Nanobody side-chain swaps against a bacterial B12-binding domain-containing protein

The target was a B12-binding domain-containing protein from bacteria.

Target sequence: MTTTERKIRVLLAKSDMDAHERGIRYIAQALREAGMEVIFIRYRIIDEVVPVALQEDVDVIGLSSYSPGLIYEMSRVKEMLQEQKVEDILLLAGGTIPGTMASRLIEMGVEGVFGAGSPVEDIMECIRTKVRKRSI

Starting nanobody, numbered sequentially rather than by an antibody scheme: QVQLQESGGGLVQAGGSLRLSCAASGNISSIDRMGWYRQAPGKEREFVAGIVGSFTFYADSVKGRFTISRDNAKNTVYLQMNSLKPEDTAVYYCAAENFREMSEYWGQGTQVTVSS

This is the structural model for those sequences.
Amino acid sequence: MTTTERKIRVLLAKSDMDAHERGIRYIAQALREAGMEVIFIRYRIIDEVVPVALQEDVDVIGLSSYSPGLIYEMSRVKEMLQEQKVEDILLLAGGTIPGTMASRLIEMGVEGVFGAGSPVEDIMECIRTKVRKRSI
Amino acid sequence: QVQLQESGGGLVQAGGSLRLSCAASGNISSIDRMGWYRQAPGKEREFVAGIVGSFTFYADSVKGRFTISRDNAKNTVYLQMNSLKPEDTAVYYCAAENFREMSEYWGQGTQVTVSS
Repeated sequence: MTTTERKIRVLLAKSDMDAHERGIRYIAQALREAGMEVIFIRYRIIDEVVPVALQEDVDVIGLSSYSPGLIYEMSRVKEMLQEQKVEDILLLAGGTIPGTMASRLIEMGVEGVFGAGSPVEDIMECIRTKVRKRSI
Repeated sequence: QVQLQESGGGLVQAGGSLRLSCAASGNISSIDRMGWYRQAPGKEREFVAGIVGSFTFYADSVKGRFTISRDNAKNTVYLQMNSLKPEDTAVYYCAAENFREMSEYWGQGTQVTVSS
């Protein structure tokens, strides 16, 4: 990878309520090996996520949260991005996600939903195909 | 590689104020986020306030009473605590994160005791 190519910058944000960190760290390493820059945070309140995304100028926010709060947290992320007039960040969701929640996330405009066991290759393909085309 | 030193704790009467300081040293260019946490006896450590760039965040229990701020020239983060209540009694910890290394750094803690 040359210094003249733009790396895709991914923020992986893990809810503090989700004790399982091994999976997200595996995903982070796989994305780095694929040539992406990865920023990782643990958040205790969702309002922490968008400021980090803006400070680090990311292309992607991947939100990993336990099931009951994920709809609220993603809607809060979208609201904060709208307040900052940012529309070109790709939103992804992961974790323990029931199918009805997955459908609701997609209806909200989340571009990829990845449950437990999703191959990392599916996450990479989603990122590579949808980053830079969000404005379409 | 990052060291954090809290100061400013102590005993204060309910309704009073304290200002905590957290001085960072070492590889400070690696610090992306700083914040304050607290732990009362027999309870889990809980988030109090955080700062990333120009953005500040507060737990609901302290919003309106506590203010986090940063002096970049001194590499120091402050927590101004006003209208203190006995339930604010805890050991207060400063924490810093490096987002790319996925690492956290913690201070030793400073005791805040609010008497009625």

All the structures and binding outcomes here were computed, and none was measured.

1. Per the model, F55Y/M102F probably enhanced recognition of the target relative to the starting design. In CDR2, F55 had rested against target P51, and Y55 also reached L54 and Q55. In CDR3, F102 kept methionine's contacts with target R25, A28 and F40 and added R32. Backbone hydrogen bonds from binder 102 to target R25 and from binder G53 to target Q55 dropped out. Broader ring contact may have outweighed those losses, though neither swap could be credited alone. This candidate became the best design so far.

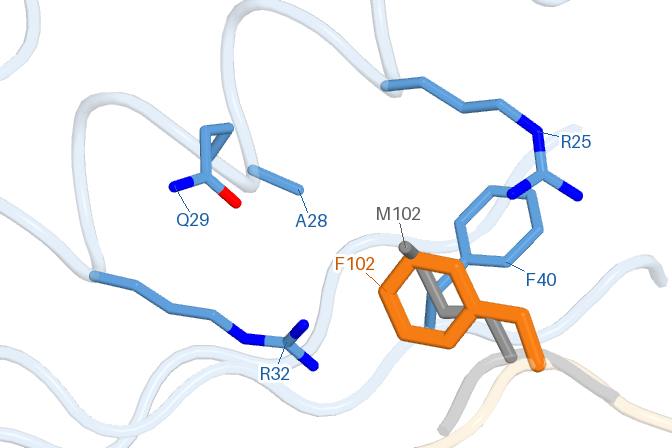
M102F beside target R25, A28, R32 and F40, with the old side chain gray, the new one orange and the target's residues blue. Throughout, dashed lines are the polar contacts of just the one model drawn; the text goes by what most predictions agree on, which may be fewer bonds.

2. Regarding the target, the Y55D variant was predicted to be a much worse binder than the best design so far. The tyrosine had lain against target P51, L54 and Q55, whereas the aspartate candidate could not be placed reliably. A short, charged side chain was probably a poor substitute for a ring on this partly greasy helix surface. Y55 stayed.

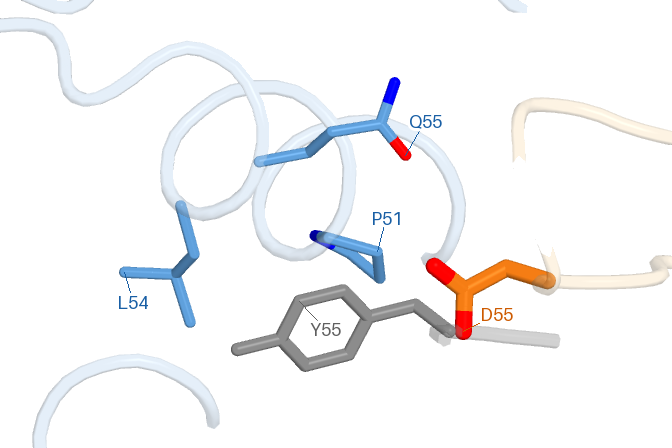
Y55D with target P51, L54 and Q55.

3. When it came to V52F in CDR2, predicted binding to the target got better. The phenylalanine met the same target residues as the valine had: P51, V52 and Q55. Elsewhere, binder F57 picked up target D47, while binder Y55 let go of L54 and Q55, and binder F99 let go of E56. My reading was that the larger ring covered the same patch more fully. V52F was carried forward.

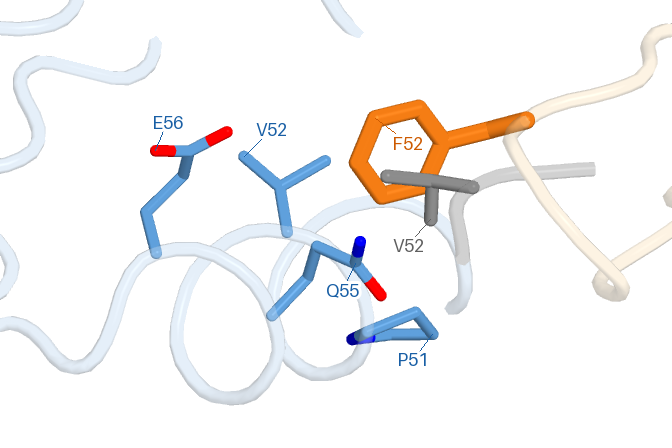
V52F with target P51, V52, Q55 and E56.

4. The binder bearing F57Y/F102V was expected to stick to the target far worse than the best design so far. F57 in CDR2 had sat against target D47, E48 and P51. F102 had covered target R25, A28, R32 and F40, with the backbone hydrogen bond to R25 present again. The candidate gave no trustworthy complex. Valine may have been too short for its patch, or the new hydroxyl may have fitted badly, but the effects could not be separated. Both phenylalanines stayed.

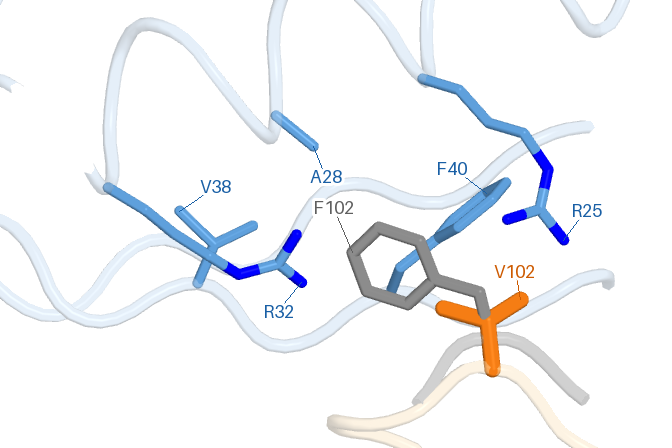
F102V with target R25, A28, R32, V38 and F40.

5. Per the model, R33P/F102Y probably impaired recognition of the target severely. R33 in CDR1 had formed a salt bridge with target E48 and a hydrogen bond to the backbone of target R42, while F102 had occupied the patch around target A28 and F40. No dependable binding arrangement emerged. Proline could not supply arginine's charge or hydrogen bonds, and tyrosine brought a polar group to a largely nonpolar contact, so either might have contributed. Neither was kept.

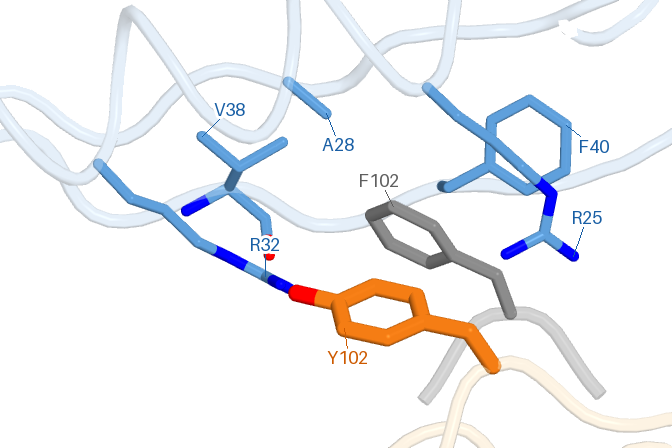
F102Y, with the variant laid onto the earlier design's pose, beside target R25, A28, R32, V38 and F40.

6. Regarding the target, the D32N variant was modelled as a worse binder than the best design so far. Binder D32 in CDR1 had no persistent target contact at this stage, and the asparagine only grazed target E56. Removing a negative charge near a glutamate might have sounded helpful, and the contacts did not explain the decline. D32 was retained.

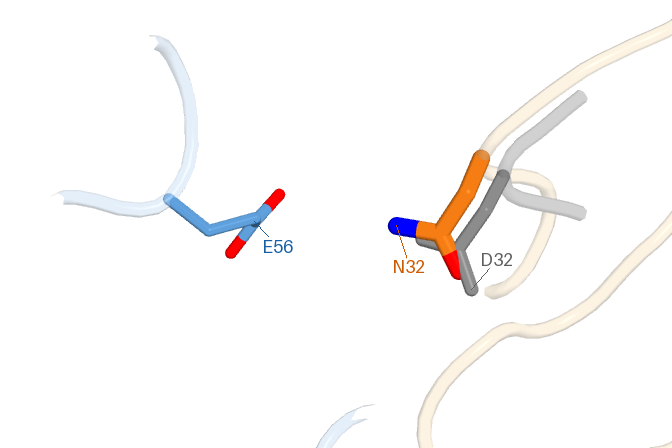
D32N with target E56.

7. When it came to E101L in CDR3, predicted binding stayed about where it was. Neither the glutamate nor the leucine made lasting contact with the target. That probably explained why so large a change in chemistry mattered so little: the new hydrophobic side chain had no partner to bury itself against. The best design so far kept E101.

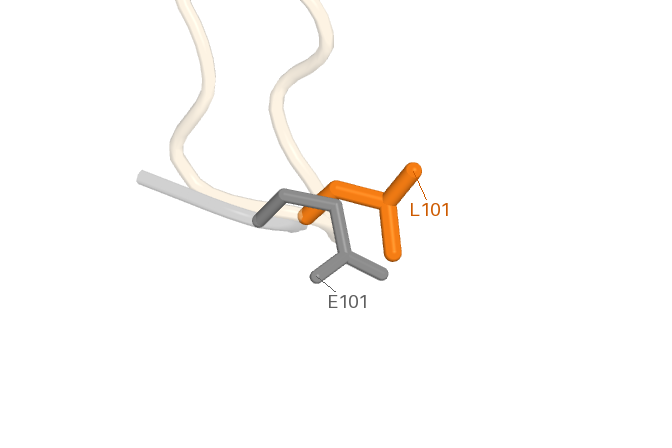
E101L, with no target residue close enough to be drawn.

8. The binder bearing F102Y alone was predicted to stick to the target worse than the best design so far. The tyrosine hydrogen-bonded to target E21 and R42 and lay against E21, R25, F40, I41 and R42. It gave up phenylalanine's contacts with target A28 and R32, along with the backbone bond to R25. The hydroxyl seemed to draw the ring toward polar partners and out of a better seat. The drop was milder than in candidate 5, suggesting that R33P had added harm there. F102 stayed.

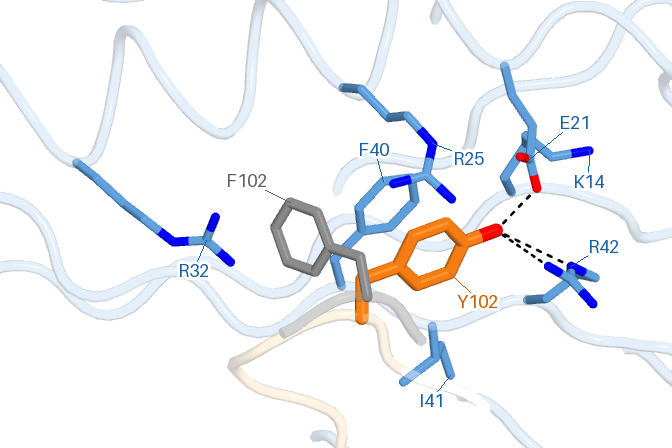
F102Y with target residues including E21, R25, R32, F40, I41 and R42.

9. Per the model, F99Y in CDR3 probably weakened recognition of the target by a wide margin. F99 had nestled against target I39, I41 and V52, and its backbone had hydrogen-bonded to the backbone of target F40, on a strand. With tyrosine, the model found no convincing way to dock the nanobody. A hydroxyl among those aliphatic side chains would plausibly lack both room and a bonding partner. The swap was dropped.

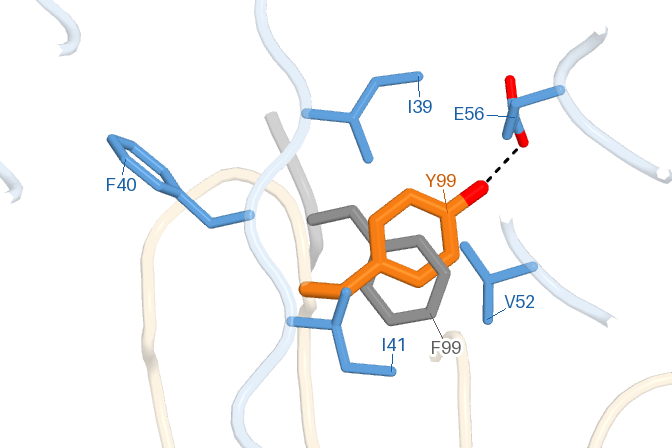
F99Y with target I39, F40, I41, V52 and E56.

10. Regarding the target, the Y55P variant came out as a far worse predicted binder than the best design so far. Proline still touched target P51, as the tyrosine had. Farther off, binder E97 lost its salt bridge with target R44, and binder R33 no longer sat near R44. The local contacts did not account for so large a drop, although proline's constrained backbone may have reshaped CDR2. Y55 stayed.

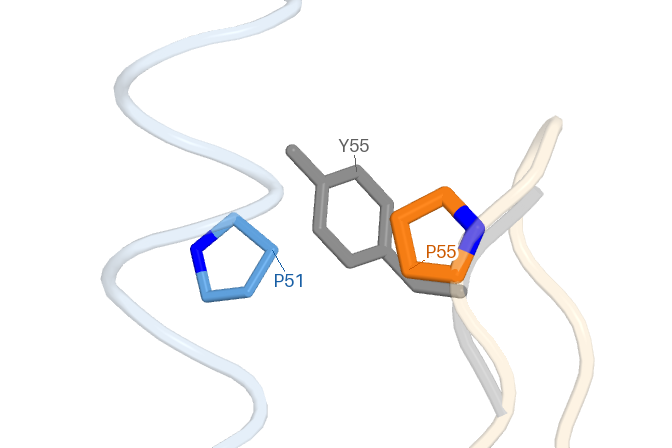
Y55P with target P51.

11. When it came to F52I, modelled binding to the target got worse. The ring had spanned target P51, V52 and Q55. Isoleucine held on to target V52 and met E48, but missed P51 and Q55, while binder R100 gained a salt bridge with target E37. Since valine had also trailed phenylalanine, hydrophobicity alone looked insufficient, and a broad, flat side chain seemed to fit better than a branched one. F52 was kept.

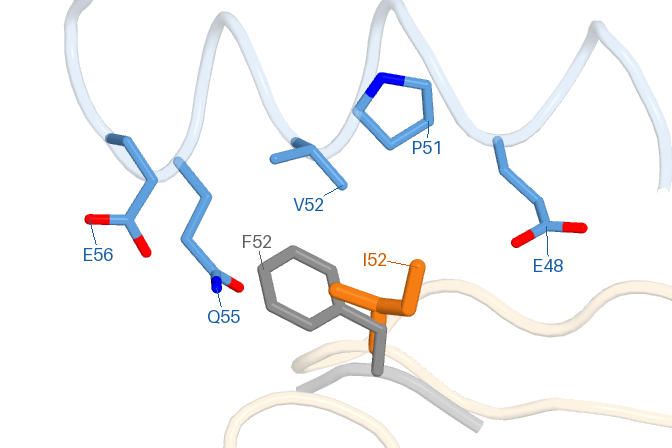
F52I with target E48, P51, V52, Q55 and E56.

12. The binder bearing R33T was expected to stick to the target much worse than the best design so far. Arginine had bonded to target E48 and the backbone of R42, despite lying near the like charge of target R44. The threonine candidate yielded no reliable complex. Short and neutral, threonine probably could not replace either bond, and any relief from repulsion was evidently not enough. R33 stayed.

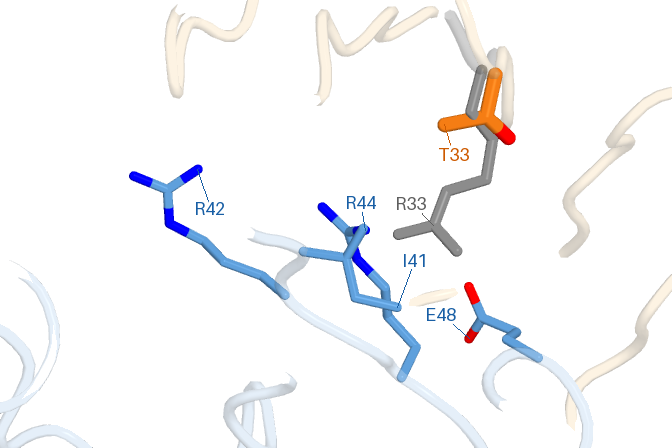
R33T with target I41, R42, R44 and E48.

13. Per the model, E97D in CDR3 probably improved recognition of the target. The glutamate had formed a salt bridge with target R44, whereas the shorter aspartate kept no consistent target contact. Meanwhile, binder F57 gained contact with target I45. Shortening the side chain may have let the surfaces settle together differently, but the contacts offered no firm explanation. This candidate became the best design so far.

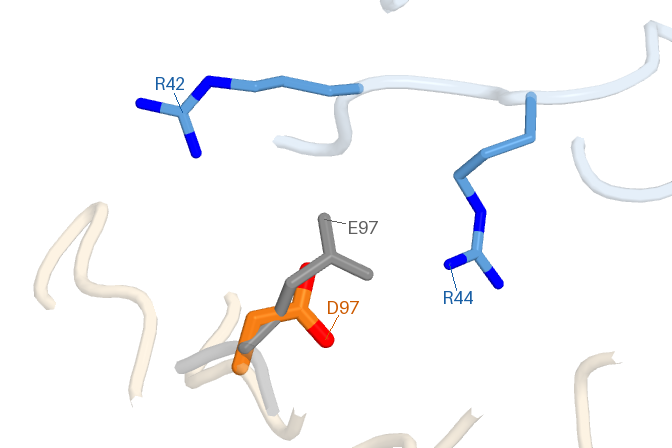
E97D with target R42 and R44.

14. Regarding the target, the F52N variant was computed to be a far worse binder than the best design so far. In that design, F52 leaned on target V52 and Q55. Asparagine traded this for a hydrogen bond to Q55, and binder F57 lost target I45. An exposed hydrogen bond competes with water, so it probably repaid little of the lost nonpolar contact. The swap was not kept.

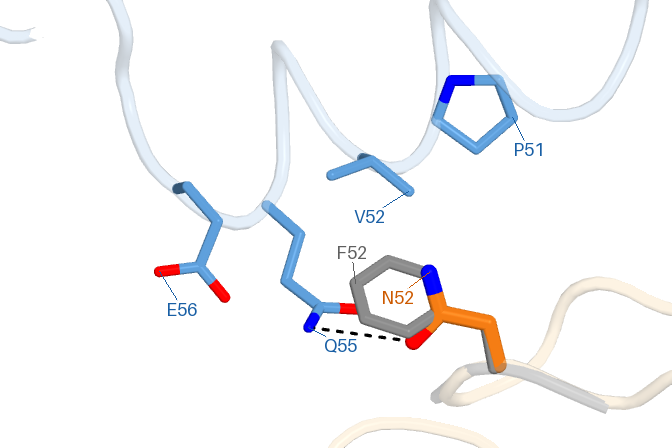
F52N with target P51, V52, Q55 and E56.

15. When it came to F52G/E104L, predicted binding fell sharply. Glycine left none of the ring's contact with target V52 and Q55. In CDR3, E104 had formed a salt bridge with target R42, though it lay near the acidic D16, and leucine merely brushed R42. Binder Y37 lost its hydrogen bond to target R44, and binder R45 replaced R33 as a like charge near that arginine. Binder F57 lost target I45, while Y55 regained Q55. Losing either the ring or the salt bridge could have hurt, and their shares were unknown. Both swaps were discarded.

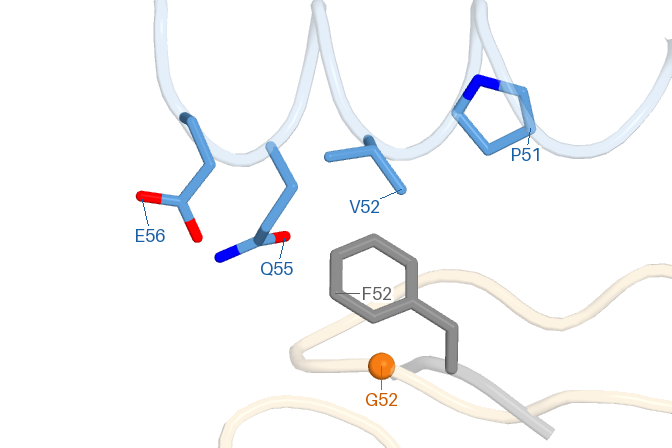
F52G with target P51, V52, Q55 and E56.

16. The binder bearing R33Q was predicted to stick to the target far worse than the best design so far. Glutamine hydrogen-bonded to target E48, but lost arginine's salt bridge there, its bond to the R42 backbone and its contact with R44. Binder D97 gained a salt bridge with target R44, which did not rescue the candidate. Together with the threonine result, this suggested that the position needed arginine's reach and positive charge. R33 was retained.

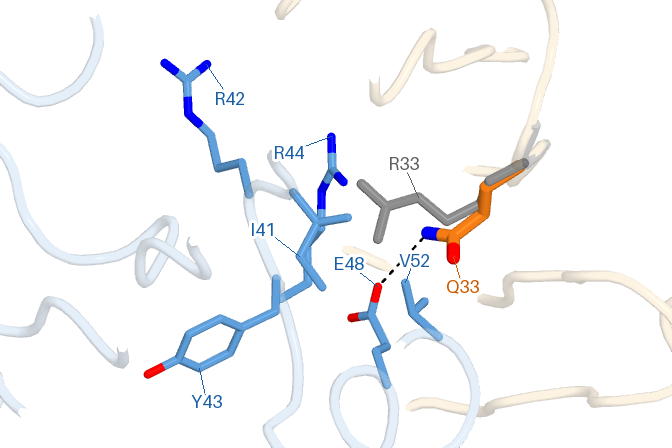
R33Q with target residues including I41, R42, R44 and E48.

The best design overall was candidate 13, carrying V52F/F55Y/E97D/M102F. It was predicted to bind far better than the starting nanobody, with moderate confidence in the modelled interface.

Final sequence: QVQLQESGGGLVQAGGSLRLSCAASGNISSIDRMGWYRQAPGKEREFVAGIFGSYTFYADSVKGRFTISRDNAKNTVYLQMNSLKPEDTAVYYCAADNFREFSEYWGQGTQVTVSS

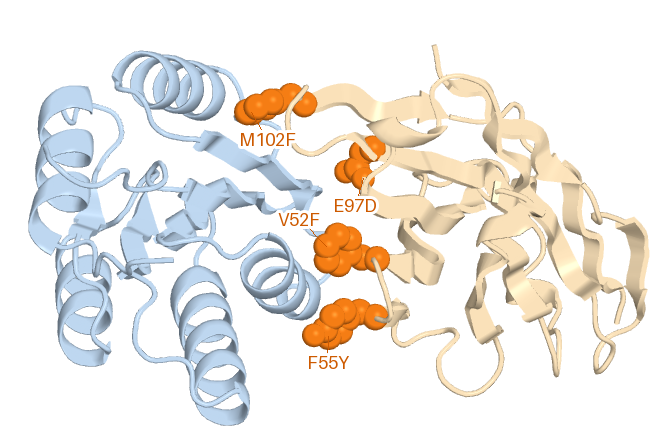
The whole final complex, with the target pale blue, the binder pale orange and the side chains that differ from the start as orange spheres.

For this target, the predictions favored aromatic rings on its nonpolar patches. That meant phenylalanine at binder 99 against target I39, I41 and V52, at binder 102 against target R25, A28, R32 and F40, and at binder 52 against target V52 and Q55. Binder Y55 and F57 flanked target P51, with F57 also reaching I45, D47 and E48, though neither Y55's edge over phenylalanine nor the need for F57 was isolated.

Among charged residues, the predictions most clearly favored binder R33, paired with target E48 and the R42 backbone. They also preferred aspartate at binder 32 and 97, for unclear reasons, while 101 tolerated leucine. Binder R100 and E104 formed salt bridges with target E56 and R42, and framework Y37 and F47 lay against target R44, but none of these was swapped alone.

The predictions argued against adding a hydroxyl to the binder's rings at 99 or 102, putting smaller or polar side chains at 52, using aspartate or proline at 55, and replacing R33 with a neutral residue. New hydrogen bonds did not make up for a displaced ring or a lost R33 salt bridge.